# Side-chain changes in a minibinder against a bacterial CoA-binding domain-containing protein

The site on this bacterial CoA-binding domain-containing protein posed a mixed chemical problem: its nonpolar side chains lay among acidic and basic ones. A binder had to cover the former while accommodating charges that are costly to remove from water.

Target sequence: MALDDQIHELLKTAHTIGVVGLSSKSWRPSYDVAAYLRSVGYTIVPINPQVDEVLGMKSYPDLLTAAREHPIEIVDVFRKPEFVPEIVEQAITVQAKALWLQLGVIHREAAQRAHAAGLIVVMDRCLKVEHRHWRESEERGS

Starting 65-residue binder: MEKLSREELEFFVRYYARQRIEETRRYGKVSKEEVKNYVKKYLKKKGVEYDEDDIDEFIEKFFEQ

Initially, the binder's first helix placed F12, Y15 and Y16 against a target surface formed by W27, R28, P29 and L103. Further along, binder R18, E23 and R25 formed salt bridges with target D124, R132 and E130, respectively.

Each design was made from, and compared with, the best so far, called the current lead. All structures and binding effects were computed, and confirming them would require experiments.

## 1. R25G

R25G, in the first helix, left predicted affinity essentially unchanged and was not kept. The arginine had formed a salt bridge with target E130 while lying near the positive target R125. Glycine gave up both the attraction and the repulsion, which may have cancelled. Binder R26 also gained a hydrogen bond to target H133.

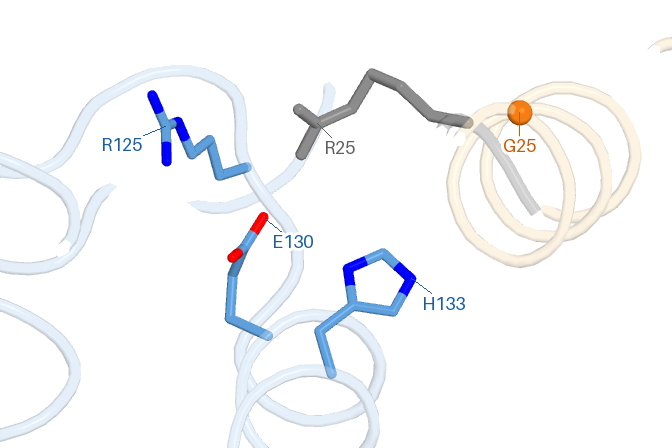
R25G with target R125, E130 and H133; the old side chain is gray, the new one orange and target residues blue. Only one of the repeated predictions is pictured each time, with dashes for its possible hydrogen bonds; a bond that most other predictions lack is treated as absent in the text.

## 2. F12Y

F12Y, also in the first helix, was predicted to leave binding about the same. Tyrosine preserved the packing against target W27, R28 and P29 and added a hydrogen bond to R28, which perhaps only repaid the cost of desolvating its hydroxyl. Phenylalanine stayed.

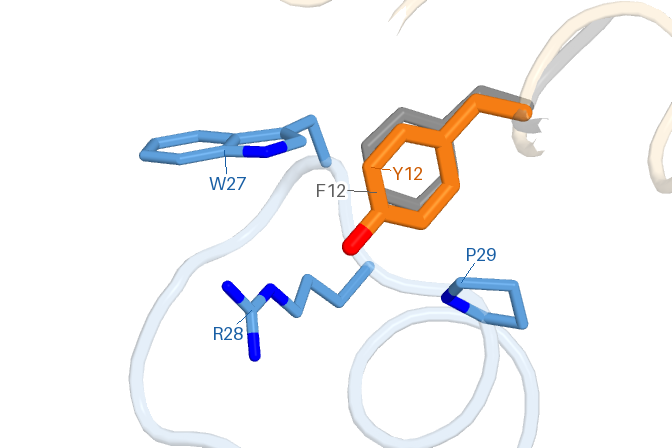
F12Y with target W27, R28 and P29.

## 3. Y15F

Y15F was predicted to strengthen binding, and this design became the current lead. Both rings reached from the first helix to target P29 and L103, and binder F11 now also touched P29. Removing the hydroxyl plausibly gave a better match to these nonpolar side chains, which cannot form hydrogen bonds.

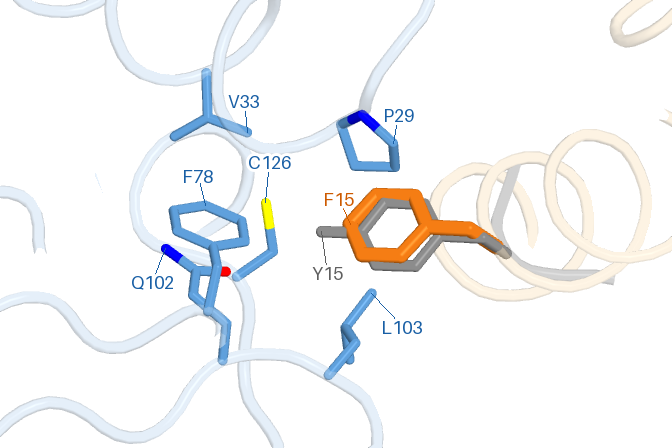
Y15F with target P29, F78, L103 and nearby residues.

## 4. E8N

With E8N, early in the first helix, predicted affinity increased, and the change was carried forward. Both side chains lay against target W27, while binder Y16 lost its hydrogen bond to that residue's backbone. A neutral amide may suit the indole better than a carboxylate, although the contacts alone did not explain the gain.

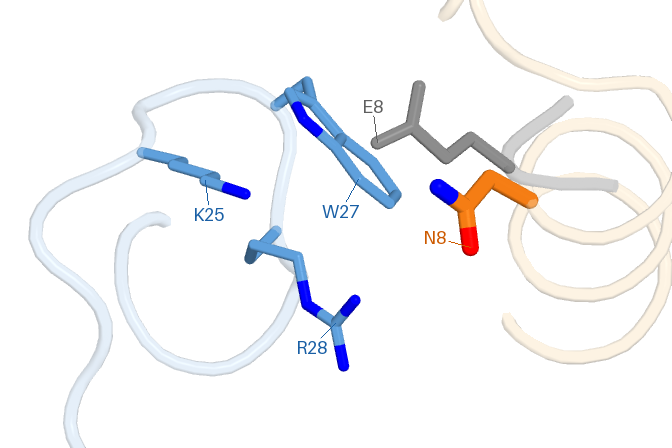
E8N with target K25, W27 and R28.

## 5. F12R and E23T

Together, F12R and E23T were predicted to weaken binding greatly and were discarded. Where phenylalanine had touched only target W27, arginine also reached R28 and P29, but brought positive charge beside R28. Threonine kept the backbone hydrogen bond to target H133 while losing glutamate's packing on V129 and salt bridge with R132. Either change could have been responsible.

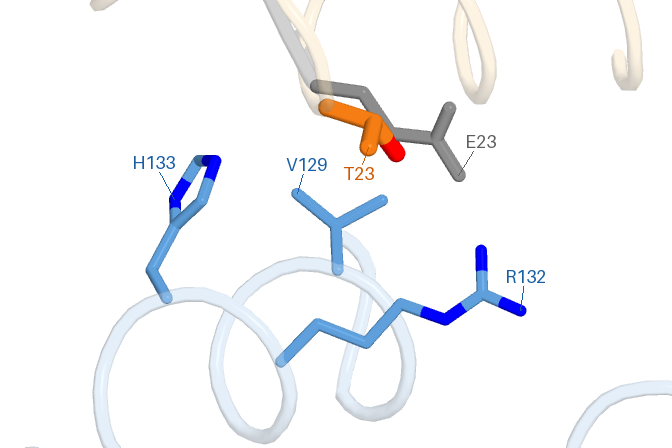
E23T with target V129, R132 and H133.

## 6. Y16A

The modelled interface deteriorated sharply with Y16A, so tyrosine was retained. Its ring had rested on target P29, whereas alanine made no lasting contact, and binder K46 also lost its packing against target W27. A methyl group was probably too small to span the gap from the first helix.

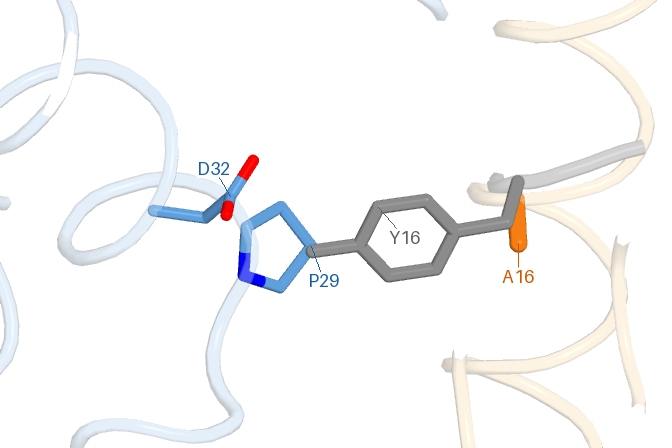
Y16A with target P29 and D32.

## 7. F12K and E23D

Combining F12K with E23D was expected to reduce affinity substantially, and neither was kept. Lysine touched target W27 and P29 but placed a like charge near R28. Aspartate preserved the salt bridge with target R132 while losing contact with V129. Because that bridge survived, suspicion fell on the cation at binder position 12, shared with design 5, although both designs also lost packing on V129.

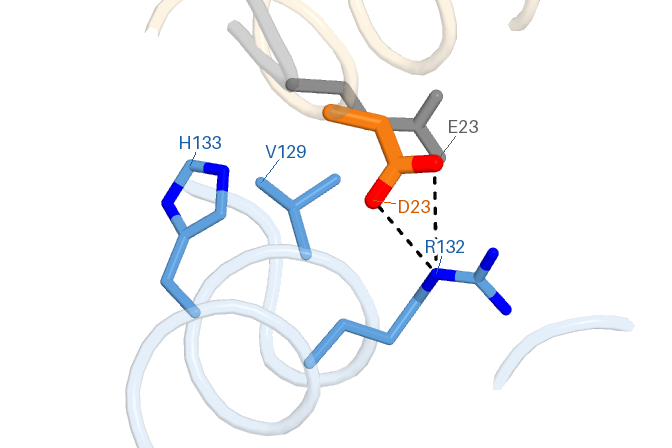
E23D with target V129, R132 and H133.

## 8. R14Q and R26K

R14Q with R26K was predicted to improve binding, and both entered the current lead. Neither residue at first-helix position 14 made a steady target contact. In the following loop, lysine only grazed target H133, against which arginine had packed, and binder E22 came near the like-charged target E130. These contacts did not account for the improvement.

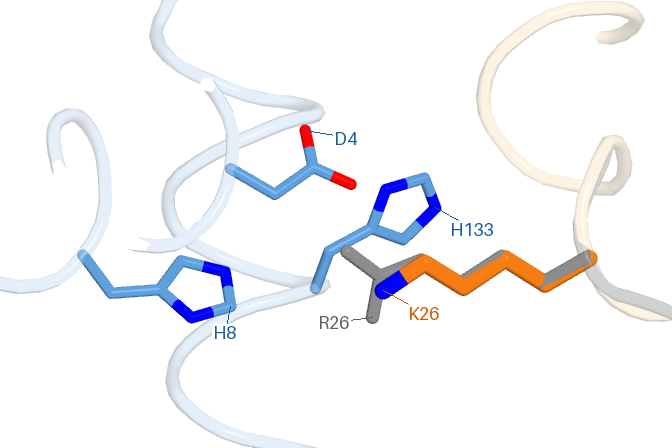
R26K with target D4, H8 and H133.

## 9. R18K

Predicted affinity held steady with R18K, in the first helix, and the current lead stood. Lysine retained the packing on target L103 and the salt bridge with D124, but not the hydrogen bond to the D124 backbone. New contacts, including a salt bridge between binder K26 and target D4, may have compensated.

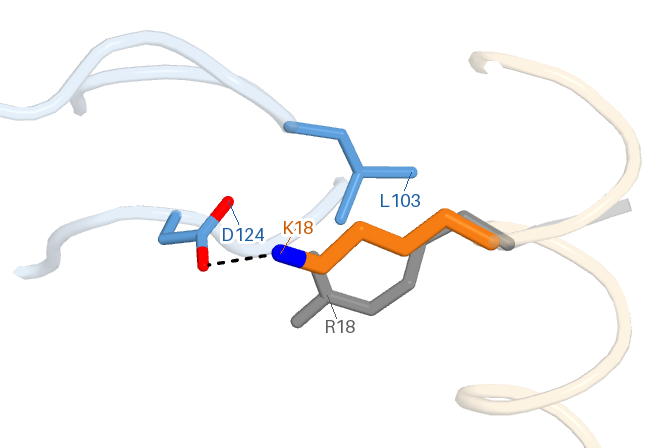
R18K with target L103 and D124.

## 10. F15E and E23V

F15E with E23V was predicted to impair binding severely and was rejected. The binder could no longer be placed reliably, so its new contacts were unknown. Phenylalanine had packed against target P29, F78 and L103, a probably unfavorable setting for a carboxylate, and valine could not reproduce glutamate's salt bridge with target R132. The two effects could not be separated.

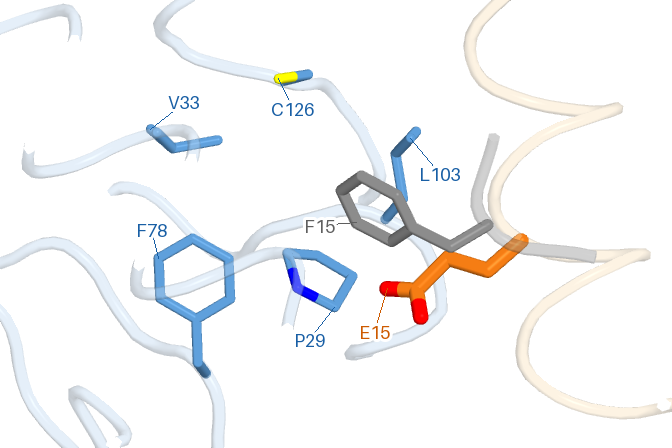
F15E with target P29, V33, F78, L103 and C126.

## 11. N8D and E22L

With N8D and E22L, both in the first helix, predicted affinity decreased steeply, and the pair was dropped. Aspartate still touched target W27 but restored the negative charge removed in design 4. Leucine contacted target L103, whereas glutamate had lain against V129, and binder R18 lost its hydrogen bond to the target D124 backbone. The restored charge, the shifted packing or both may have outweighed the relief of repulsion near target E130.

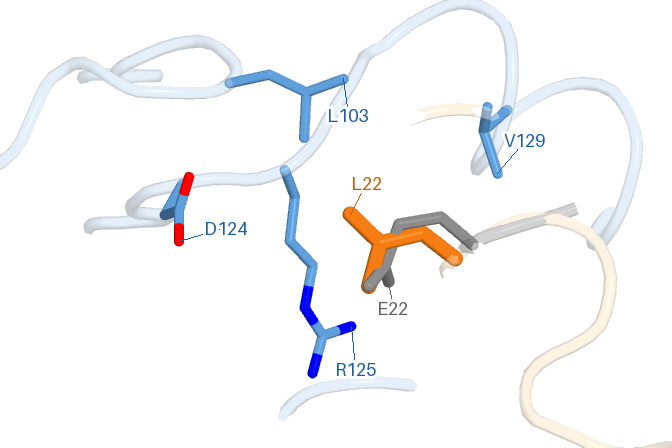
E22L with target L103, D124, R125 and V129.

## 12. Q19Y and Y42E

The pairing of Q19Y and Y42E was expected to enhance affinity and became the current lead. On the first helix, glutamine had touched only target V129, whereas tyrosine covered C126, K128 and V129. On the second helix, Y42E exchanged a hydrogen bond to target K128 for a like charge near D32. The broader aromatic packing seemed the likelier source of the gain, but neither change was tested alone.

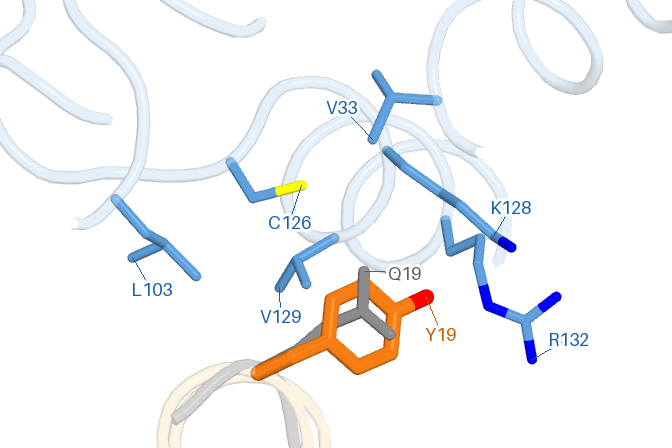
Q19Y with target C126, K128, V129 and nearby residues.

## 13. V30A

V30A made no appreciable difference to the modelled interface and was not adopted. Neither side chain at this binder loop position engaged the target consistently.

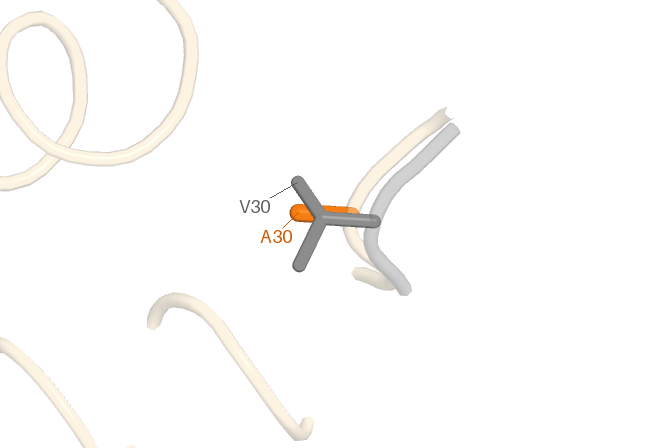
V30A, with no target residue close enough to be drawn.

## 14. F12H

F12H was predicted to weaken binding, so phenylalanine remained. Histidine scarcely reached target W27, on which phenylalanine had packed, and binder F11 lost its contact there too. The smaller, more polar ring probably covered the indole less well, and a new hydrogen bond from binder E2 to target W27 apparently did not compensate.

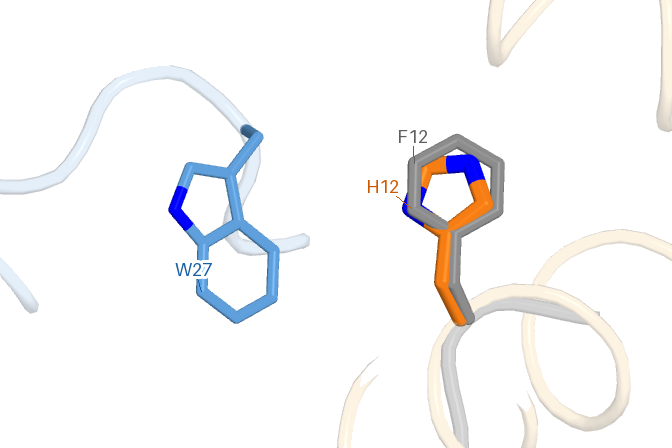
F12H with target W27.

## 15. M1Q

M1Q left predicted binding much as it was and was set aside. At the binder's amino terminus, neither methionine nor glutamine held a persistent contact with the target.

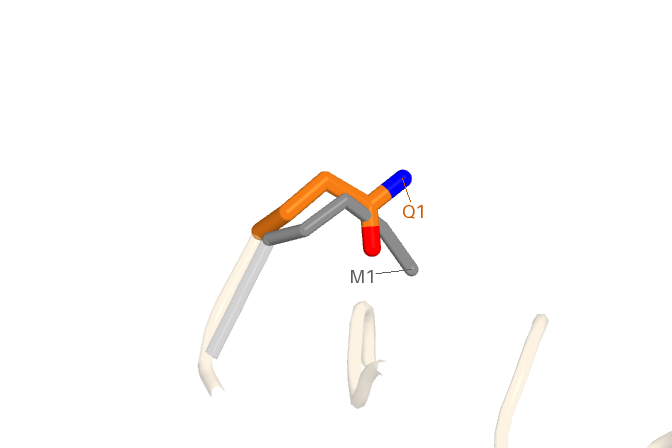
M1Q, with no target residue near enough to be shown.

## 16. R18K

Repeated on the updated current lead, R18K again left predicted affinity about level, and arginine stayed. Lysine lost the hydrogen bond to the target D124 backbone but kept the salt bridge and the packing on L103. Both tests suggested that charge and an aliphatic stem mattered more here than that hydrogen bond.

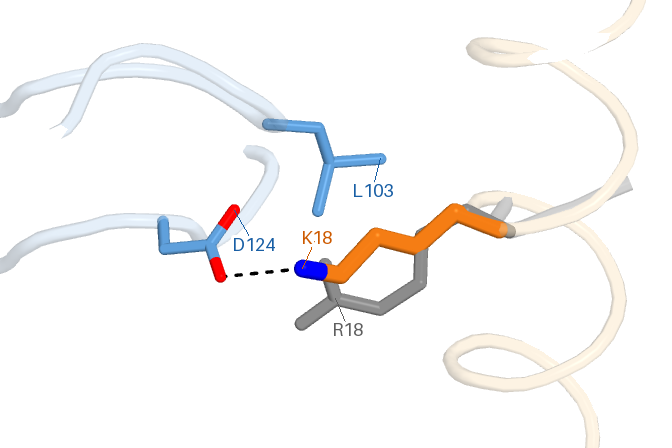
R18K with target L103 and D124.

## 17. F12L and V48Y

The modelled interface deteriorated greatly with F12L and V48Y, and neither was retained. Leucine kept contact with target W27 and added P29, while the loop tyrosine packed against W27, which valine had only brushed. However, packing was lost between binder Y16, R25 and K46 and target P29, H133 and D32, respectively. Either change may have disturbed the wider fit.

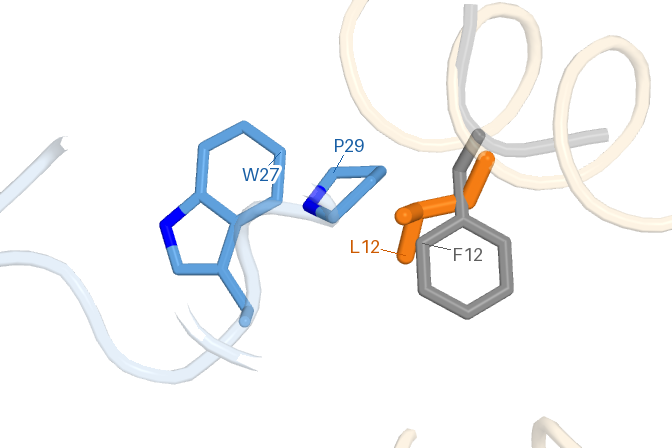
F12L with target W27 and P29.

## The resulting binder and the site's preferences

Design 12 was the best overall, carrying E8N, R14Q, Y15F, Q19Y, R26K and Y42E. It was predicted to bind far more strongly than the starting binder, with a confidently modelled interface.

Final sequence: MEKLSRENLEFFVQFYARYRIEETRKYGKVSKEEVKNYVKKELKKKGVEYDEDDIDEFIEKFFEQ

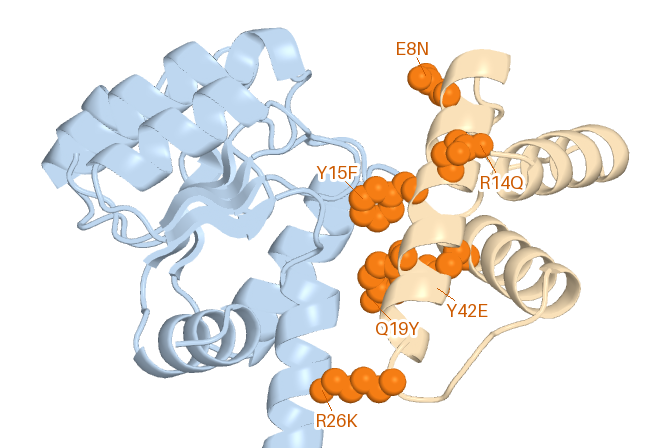
The final complex, with the target pale blue, the binder pale orange and side chains differing from the start as orange spheres.

The predictions favored an aromatic face on the binder's first helix: F11 and F12 against target W27, F15 against P29 and L103, and Y16 against P29. Binder position 12 accepted phenylalanine or tyrosine, position 15 preferred phenylalanine, and position 8 preferred neutral asparagine to glutamate. Binder Y19 extended this face to target C126, K128 and V129, although its benefit was not isolated.

Beside that face, the favored designs kept a cation at binder position 18 for target D124, with lysine serving about as well as arginine, and a glutamate at position 23 for target R132, though the latter was never changed alone. The side chain at binder position 25 appeared dispensable.

The predictions argued directly against alanine at binder position 16 and histidine at 12. Less certainly, because the changes came in pairs, they also disfavored a cation or leucine at 12, a carboxylate at 15 and shorter side chains at 23.